The surface that this binder covers lies at the C-terminal end of a Toprim domain-containing protein from Bacillota. It is mostly helical, with some loop, and it mixes charged side chains with nonpolar ones. The binder is a 66-residue miniprotein built on two helices.

Target sequence: MNVARKVIIVEGKTDKRRLLELLAEPVEVICTYGTLSEAKIEDMIVPLQVEEDVYILVDADDAGNKMRSQLKRELPNARHLYTRRMYREVATTPVDYLIEVLAKAHFEIKTDYLL

Starting binder sequence: HPLSSAERERRLYEQLEQFLAELFMAFFRARMAEVGEPGEEQLEEIKDEVYSEAFHEAIRRVRAAD

Modelled complex:
């Protein structure tokens, strides 16, 4: 389609830093920094409802699953990225598996990480 | 005419995608021959597992060819 920015919603700063280190294309990464209050939803999430390419990448644990459910209700068209449950957090997912998740979703990965 | 940096990166991605497509199909076909007729949930699990195996093998092949 036309140039539309890609947005990835993550939980914390470590997640954001890891993604920006890996990605070879412009992506806006938004951190929720904990619980999604009504204020955060109105200020941070609702404006994303008009974006075509929104992705959700949160931890594979109970808190992350709760947040994913909240985000699904607010962003029904968002795409969902899943890490493996055995690694629990996005921040602790080995880099090769994080690259796999991103590549499966057609993100461009810096070639330094592919070689 | 030597390739620019951008052209070399494009070729790398093309090679990776070609290995991935070939490996996925080969691994998927083998897994389906083993399992037979999986249910819908099992089929999705198989696709995810096969993709992961194919992806990591494709990466290994790209690295070996470099």

All structures and effects on binding described here are computed, not measured, and reflect how a structure prediction model judges the interface. Each mutant is compared with the parent sequence, meaning the best design up to that point, and its swaps are carried forward only if it ranks higher. The first parent is the starting binder, which cannot be placed on the target with confidence.

## Mutant 1: Y51Q

With Y51Q, in the binder's second helix, predicted affinity falls, and the swap is dropped. Glutamine keeps an ability to hydrogen-bond but gives up the broad, flat ring of tyrosine. Losing that ring may be the cost, although neither sequence docks reliably enough to show which contacts change.

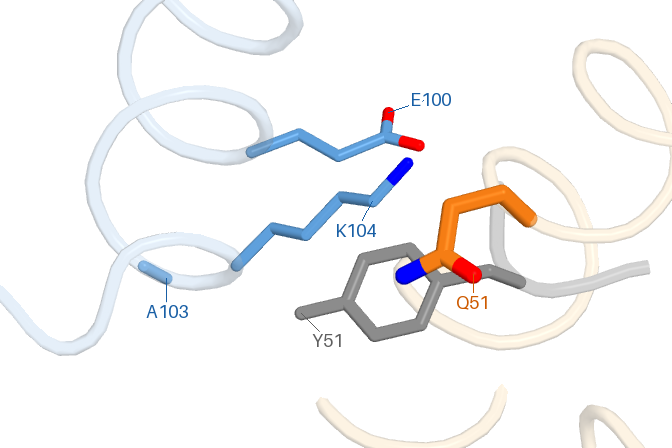
Y51Q in close-up, with the old side chain in gray, the new one in orange, and target residues Glu100, Ala103 and Lys104 in blue. These views use one predicted model apiece and draw its polar contacts as dashes; some don't hold up in repeat predictions, and the text doesn't count them.

## Mutant 2: E9V

The swap E9V, in the first helix, is predicted to be tolerated. A small, branched hydrocarbon replaces a long acidic side chain and rests against the target's Thr111, whose methyl group makes it a reasonable partner. The parent has no dependable contacts for comparison, and without a gain it keeps Glu9.

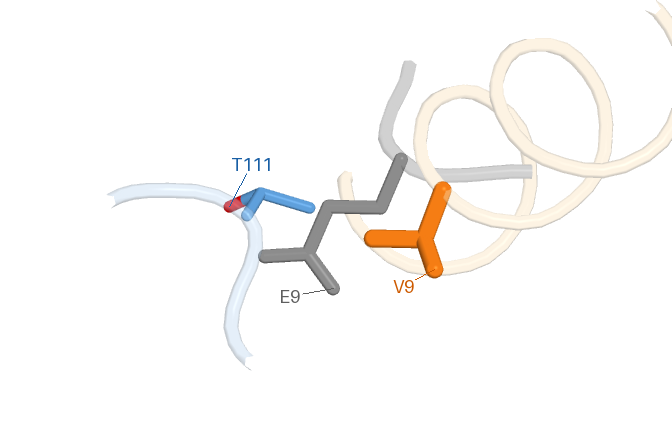
E9V beside Thr111 of the target.

## Mutant 3: Y13W/H56R

The double mutant Y13W/H56R comes out behind in the prediction. It enlarges an aromatic ring in the first helix and puts a long, positively charged side chain in the second. Its position on the target is as uncertain as the parent's, and either swap could be responsible. Neither is kept.

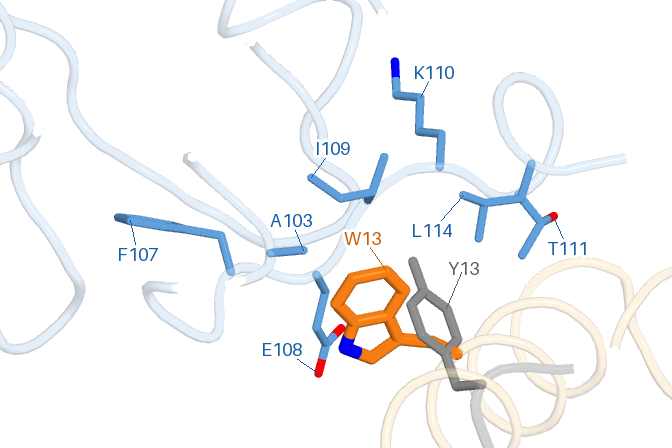
Y13W with target residues including Ile109, Thr111 and Leu114.

## Mutant 4: D48S

D48S is predicted to be damaging. Serine leaves this second-helix position small and polar but removes its negative charge. No trustworthy contacts are available before or after, so a role for the charge is only an inference. Asp48 stays in the binder.

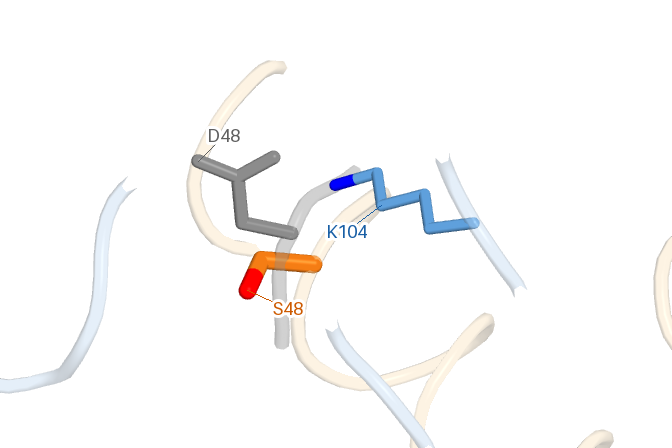
D48S and the target's Lys104.

## Mutant 5: Y51D

Predicted affinity falls with Y51D, and the binder retains Tyr51. The complex is too uncertain to interpret, but aspartate, like glutamine, replaces the ring with a smaller polar group. The two results suggest that polarity, whether neutral or charged, is no substitute for a large packing surface here.

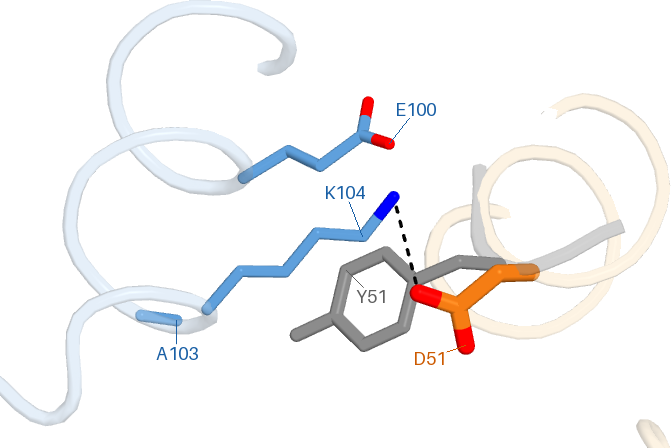
Y51D alongside target residues Glu100, Ala103 and Lys104.

## Mutant 6: Y13E/F55L

The prediction puts Y13E/F55L behind the parent sequence. Each helix loses an aromatic ring, the first to an acid and the second to a smaller hydrocarbon. With two swaps and no reliable placement, the loss cannot be assigned to either, and both are discarded.

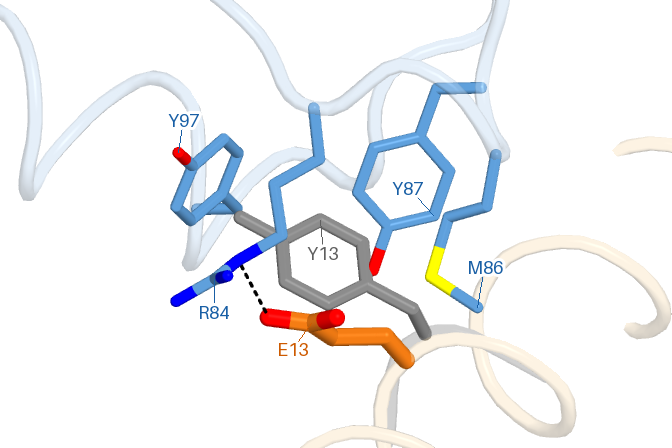
Y13E, with the old binder laid onto the new pose, and target residues Arg84, Met86, Tyr87 and Tyr97.

## Mutant 7: D48L

D48L lowers predicted affinity and is set aside. Leucine generally favors a helix more than aspartate does, so poor helix formation is an unlikely cause. The contacts remain unresolved, but losses with both serine and leucine point toward something they both lack, the carboxylate.

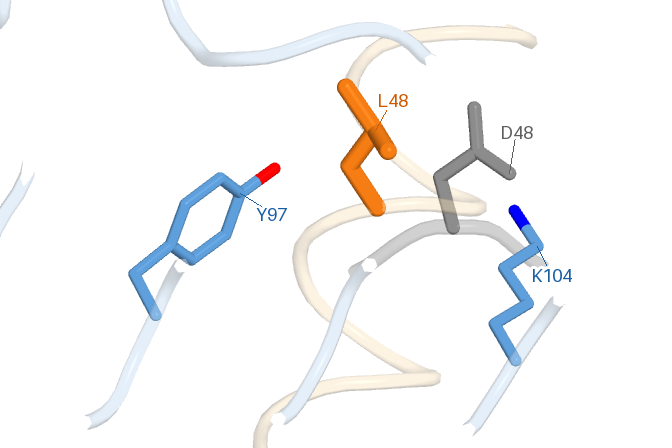
D48L with Tyr97 and Lys104 of the target.

## Mutant 8: F55Y

F55Y, in the second helix, is predicted to be damaging, although it adds only a hydroxyl group. Burying a hydroxyl without a hydrogen-bond partner is costly, which could explain the result if the ring sits in a snug site. The modelled complex is too doubtful to confirm this. The binder keeps Phe55.

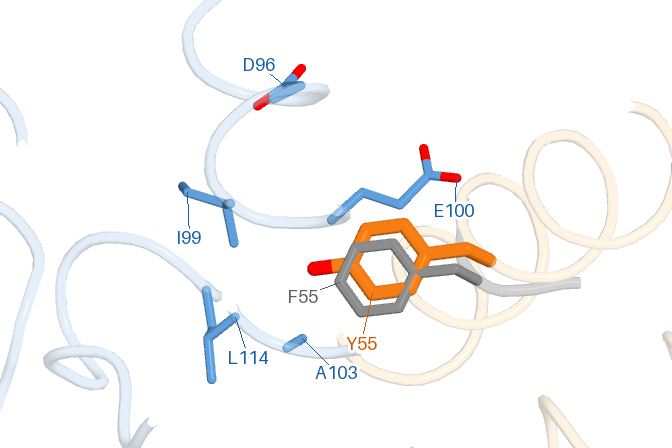
F55Y among target residues Asp96, Ile99, Glu100, Ala103 and Leu114.

## Mutant 9: L16I

L16I leaves predicted affinity about where it was. The isoleucine, in the first helix, just grazes the target's Leu114. It matches leucine in size and nonpolar character, and so light a contact may be indifferent to where the side chain branches. The parent sequence is unchanged.

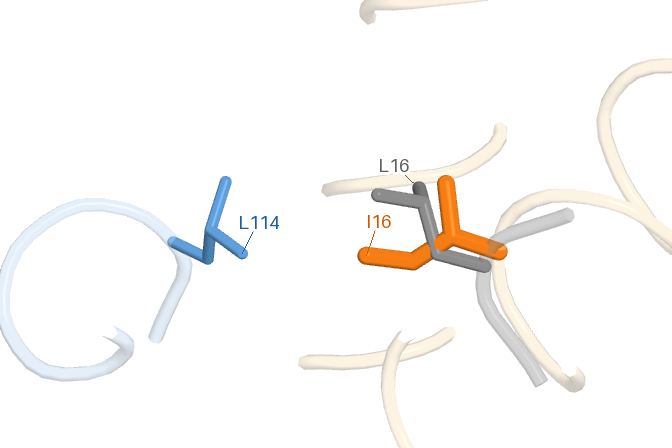
L16I next to the target's Leu114.

## Mutant 10: F55K

F55K comes out behind in the prediction and is not kept. A flexible, charged chain replaces a rigid, nonpolar ring, and the binder again has no well-defined position. Taken with F55Y, the result suggests that polar groups are unwelcome at binder position 55.

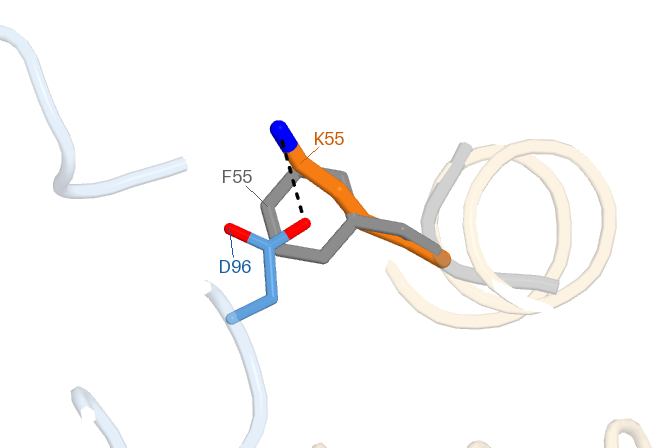
F55K and the target's Asp96, with the old binder laid onto the new pose.

## Mutant 11: Y51F

Y51F is predicted to be tolerated. The phenylalanine lies against the target's Ala103 and Lys104, which offer a methyl group and a hydrocarbon stem. Since glutamine and aspartate both fare worse, the ring appears to matter more than the hydroxyl. Removing the hydroxyl brings no advantage, so Tyr51 remains in the binder.

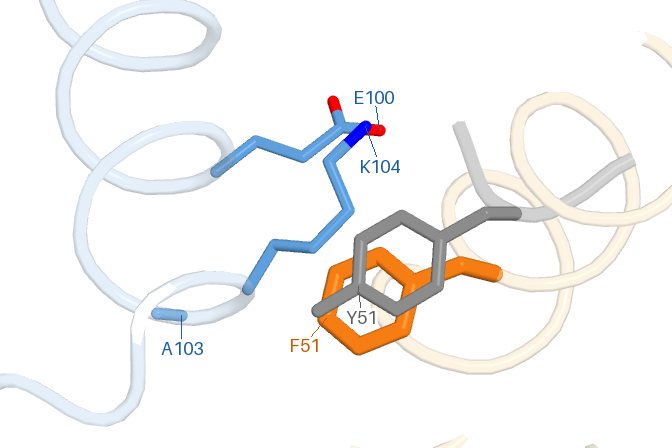
Y51F with Glu100, Ala103 and Lys104 of the target.

## Mutant 12: E9Y

E9Y comes out level with the parent sequence in the prediction and is not adopted. No contact can be confidently assigned to the tyrosine. An acid, a small hydrocarbon and an aromatic ring all rank alike at binder position 9, which suggests that it makes few chemical demands.

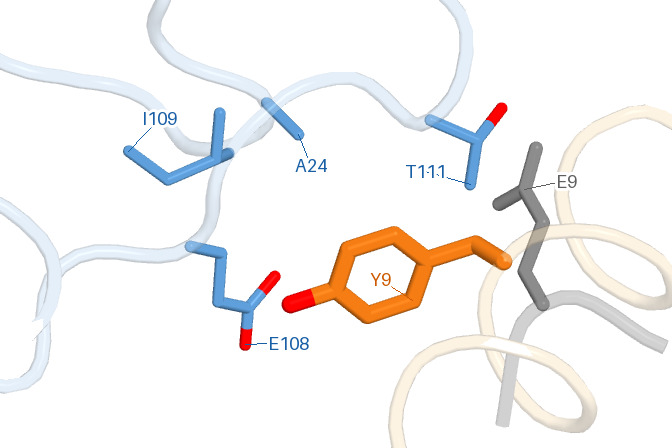
E9Y with target residues Ala24, Glu108, Ile109 and Thr111.

## Mutant 13: L12I

Predicted affinity rises with L12I. Where the parent's placement is uncertain, this mutant takes up a defined position, with Ile12 of its first helix against the target's last residue, Leu115. Isoleucine branches closer to the backbone than leucine, and may present the same amount of hydrocarbon in a better-fitting shape. The mutant becomes the parent sequence.

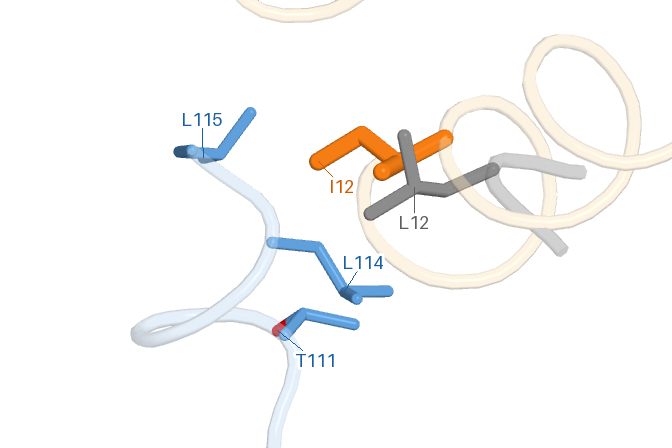
L12I beside target residues Thr111, Leu114 and Leu115.

## Mutant 14: I59L

I59L, in the second helix, is predicted to be strongly advantageous. The binder's Ile59 contacts the target's Leu114; leucine keeps that contact and also reaches the target's Asp96. Branching farther from the backbone plausibly lets it span the two, and its greater preference for helices may help. The parent sequence now carries L12I/I59L.

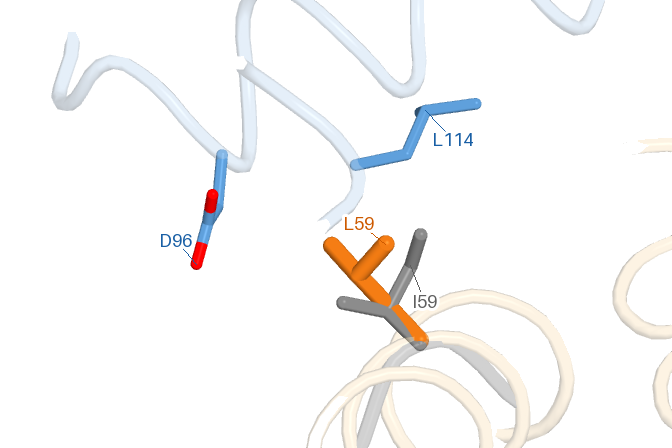
I59L with the target's Asp96 and Leu114.

## Mutant 15: F55W

With F55W, predicted affinity falls sharply. The binder's Phe55 nestles against Ile99, Glu100 and Ala103 of the target. Tryptophan retains these partners and adds Leu114, but the binder's Leu59 loses touch with the target's Asp96. The larger ring probably wedges the neighboring surfaces apart, so that a contact gained locally costs fit elsewhere. The swap is rejected.

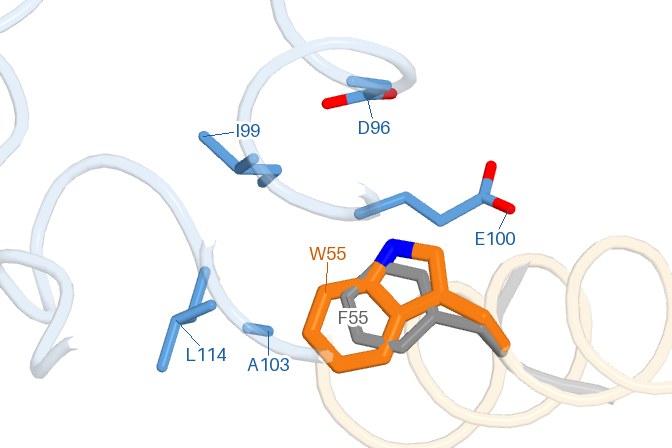
F55W among Asp96, Ile99, Glu100, Ala103 and Leu114 of the target.

## Mutant 16: D48P/Y51I

D48P/Y51I comes out far behind in the prediction. In the parent, binder Asp48 forms a salt bridge with target Lys104, while binder Tyr51 leans on that lysine and on target Glu100. The mutant can no longer be placed reliably. It lacks both the charge and the ring, and proline may also distort the second helix. These effects cannot be separated, and neither swap is kept.

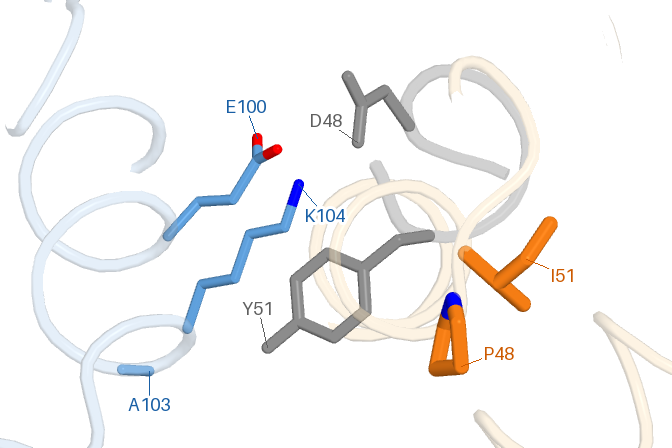
D48P/Y51I laid onto the parent's pose, with target residues Glu100, Ala103 and Lys104.

## Mutant 17: F55L/V62P

The pair F55L/V62P is predicted to be severely damaging. Leucine removes the ring that meets the target's Ile99, Glu100 and Ala103. The binder's Val62 only brushes target Leu114 and Leu115, but proline lacks the backbone amide hydrogen that a helix needs and could disrupt the end of the second helix. Either swap might explain why the mutant has no clear docking position, and the parent stands.

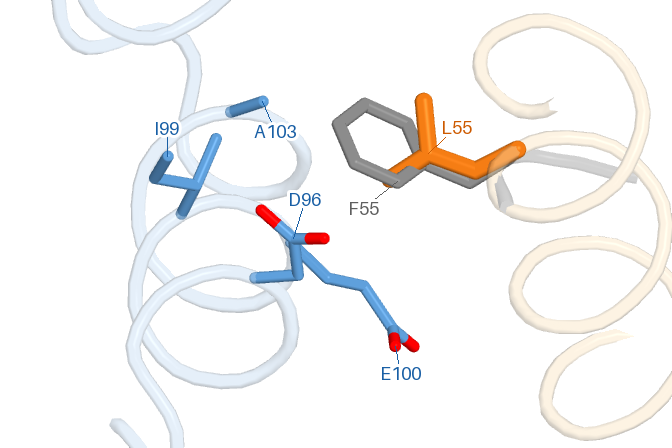
F55L laid onto the parent's pose, with target residues Asp96, Ile99, Glu100 and Ala103.

## Mutant 18: S5K/Y13K

S5K/Y13K, with both swaps in the first helix, comes out ahead in the prediction and becomes the parent sequence. Binder position 5 has no lasting contact with the target as serine or lysine. The binder's Tyr13 hydrogen-bonds to the backbone of target Ile109 and rests on Thr111 and Leu114, whereas Lys13 only skims these residues. Binder Ile12 also loses a contact with target Leu114.

These thinner contacts do not explain the gain. Added positive charge might benefit a binder rich in glutamate, but that is conjecture, and neither swap can be credited alone.

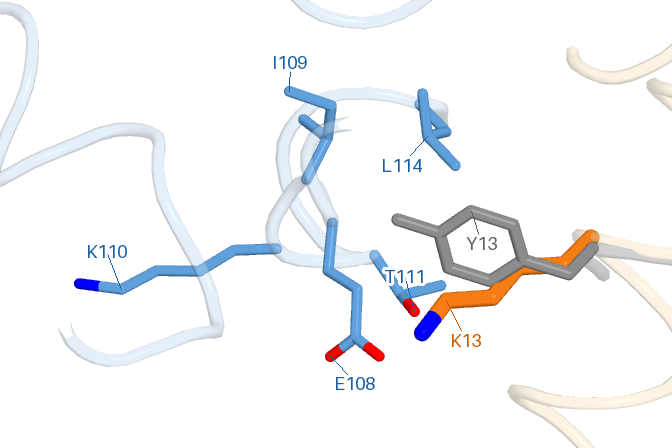
Y13K with target residues Glu108, Ile109, Lys110, Thr111 and Leu114.

## Mutant 19: I12W/S52W

Predicted affinity drops steeply with I12W/S52W. In the parent, binder Ile12 fits against target Thr111 and Leu115, and binder Ser52 hydrogen-bonds to target Glu100. With a tryptophan added to each helix, the complex becomes ill-defined. Crowding at either site, or loss of the serine's hydrogen bond, could be the cause. Both swaps are dropped.

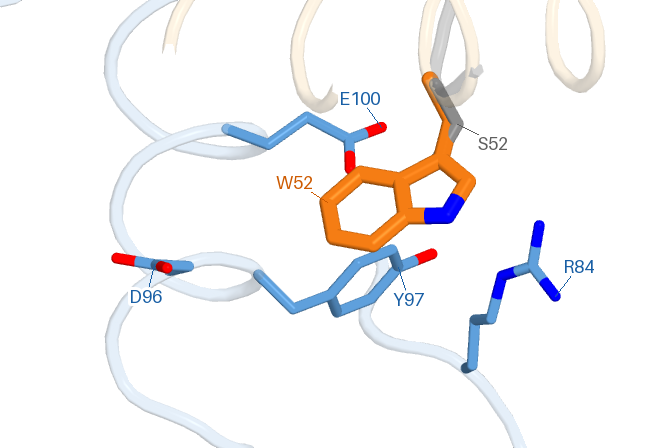
S52W laid onto the parent's pose, with target residues Arg84, Asp96, Tyr97 and Glu100.

## The best design

The top-ranked design is mutant 18, which differs from the start by S5K/L12I/Y13K/I59L. It comes out far ahead of the starting binder in the prediction, and its interface is modelled with confidence.

Final binder sequence: HPLSKAERERRIKEQLEQFLAELFMAFFRARMAEVGEPGEEQLEEIKDEVYSEAFHEALRRVRAAD

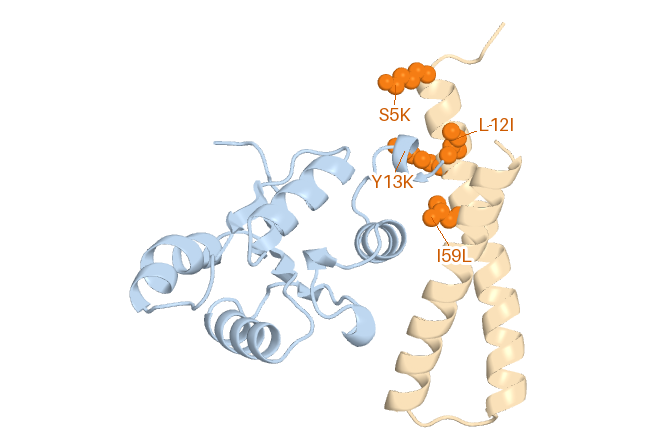
The whole final complex, with the target in pale blue, the binder in pale orange, and the side chains that differ from the start as orange spheres.

## What this target wants from a binder

The predictions favor an interface carried mainly by the binder's second helix, with closely fitted nonpolar side chains at its center. Position 55 does best with phenylalanine, against the target's Ile99, Glu100 and Ala103. Position 59 strongly prefers leucine to isoleucine, spanning target Asp96 and Leu114. Position 51 appears to need an aromatic ring beside target Lys104, and either tyrosine or phenylalanine serves.

Polar contacts surround this center. Aspartate is favored at binder position 48, opposite target Lys104. The binder's Ser52 and His56 hydrogen-bond to target Glu100, and the histidine also lies on target Asp96 and Tyr97. Binder Arg63 forms a salt bridge with target Asp96, hydrogen-bonds to the backbone of target Tyr113, and joins binder Asp66 against target Leu115. No single swap tests positions 52, 56, 63 or 66, so their roles rest on the modelled structure.

The first helix covers the target's Thr111, Leu114 and Leu115. Isoleucine is favored at binder position 12, while 16 accepts leucine or isoleucine and 9 is permissive, at least in the starting sequence. Lysines at 5 and 13 are favored as a pair.

The predictions argue against removing the acid at binder position 48, losing the ring at 51, or adding polarity or bulk at 55. Prolines in the second helix and tryptophans at 12 and 52 also look best avoided, though that evidence comes only from double mutants.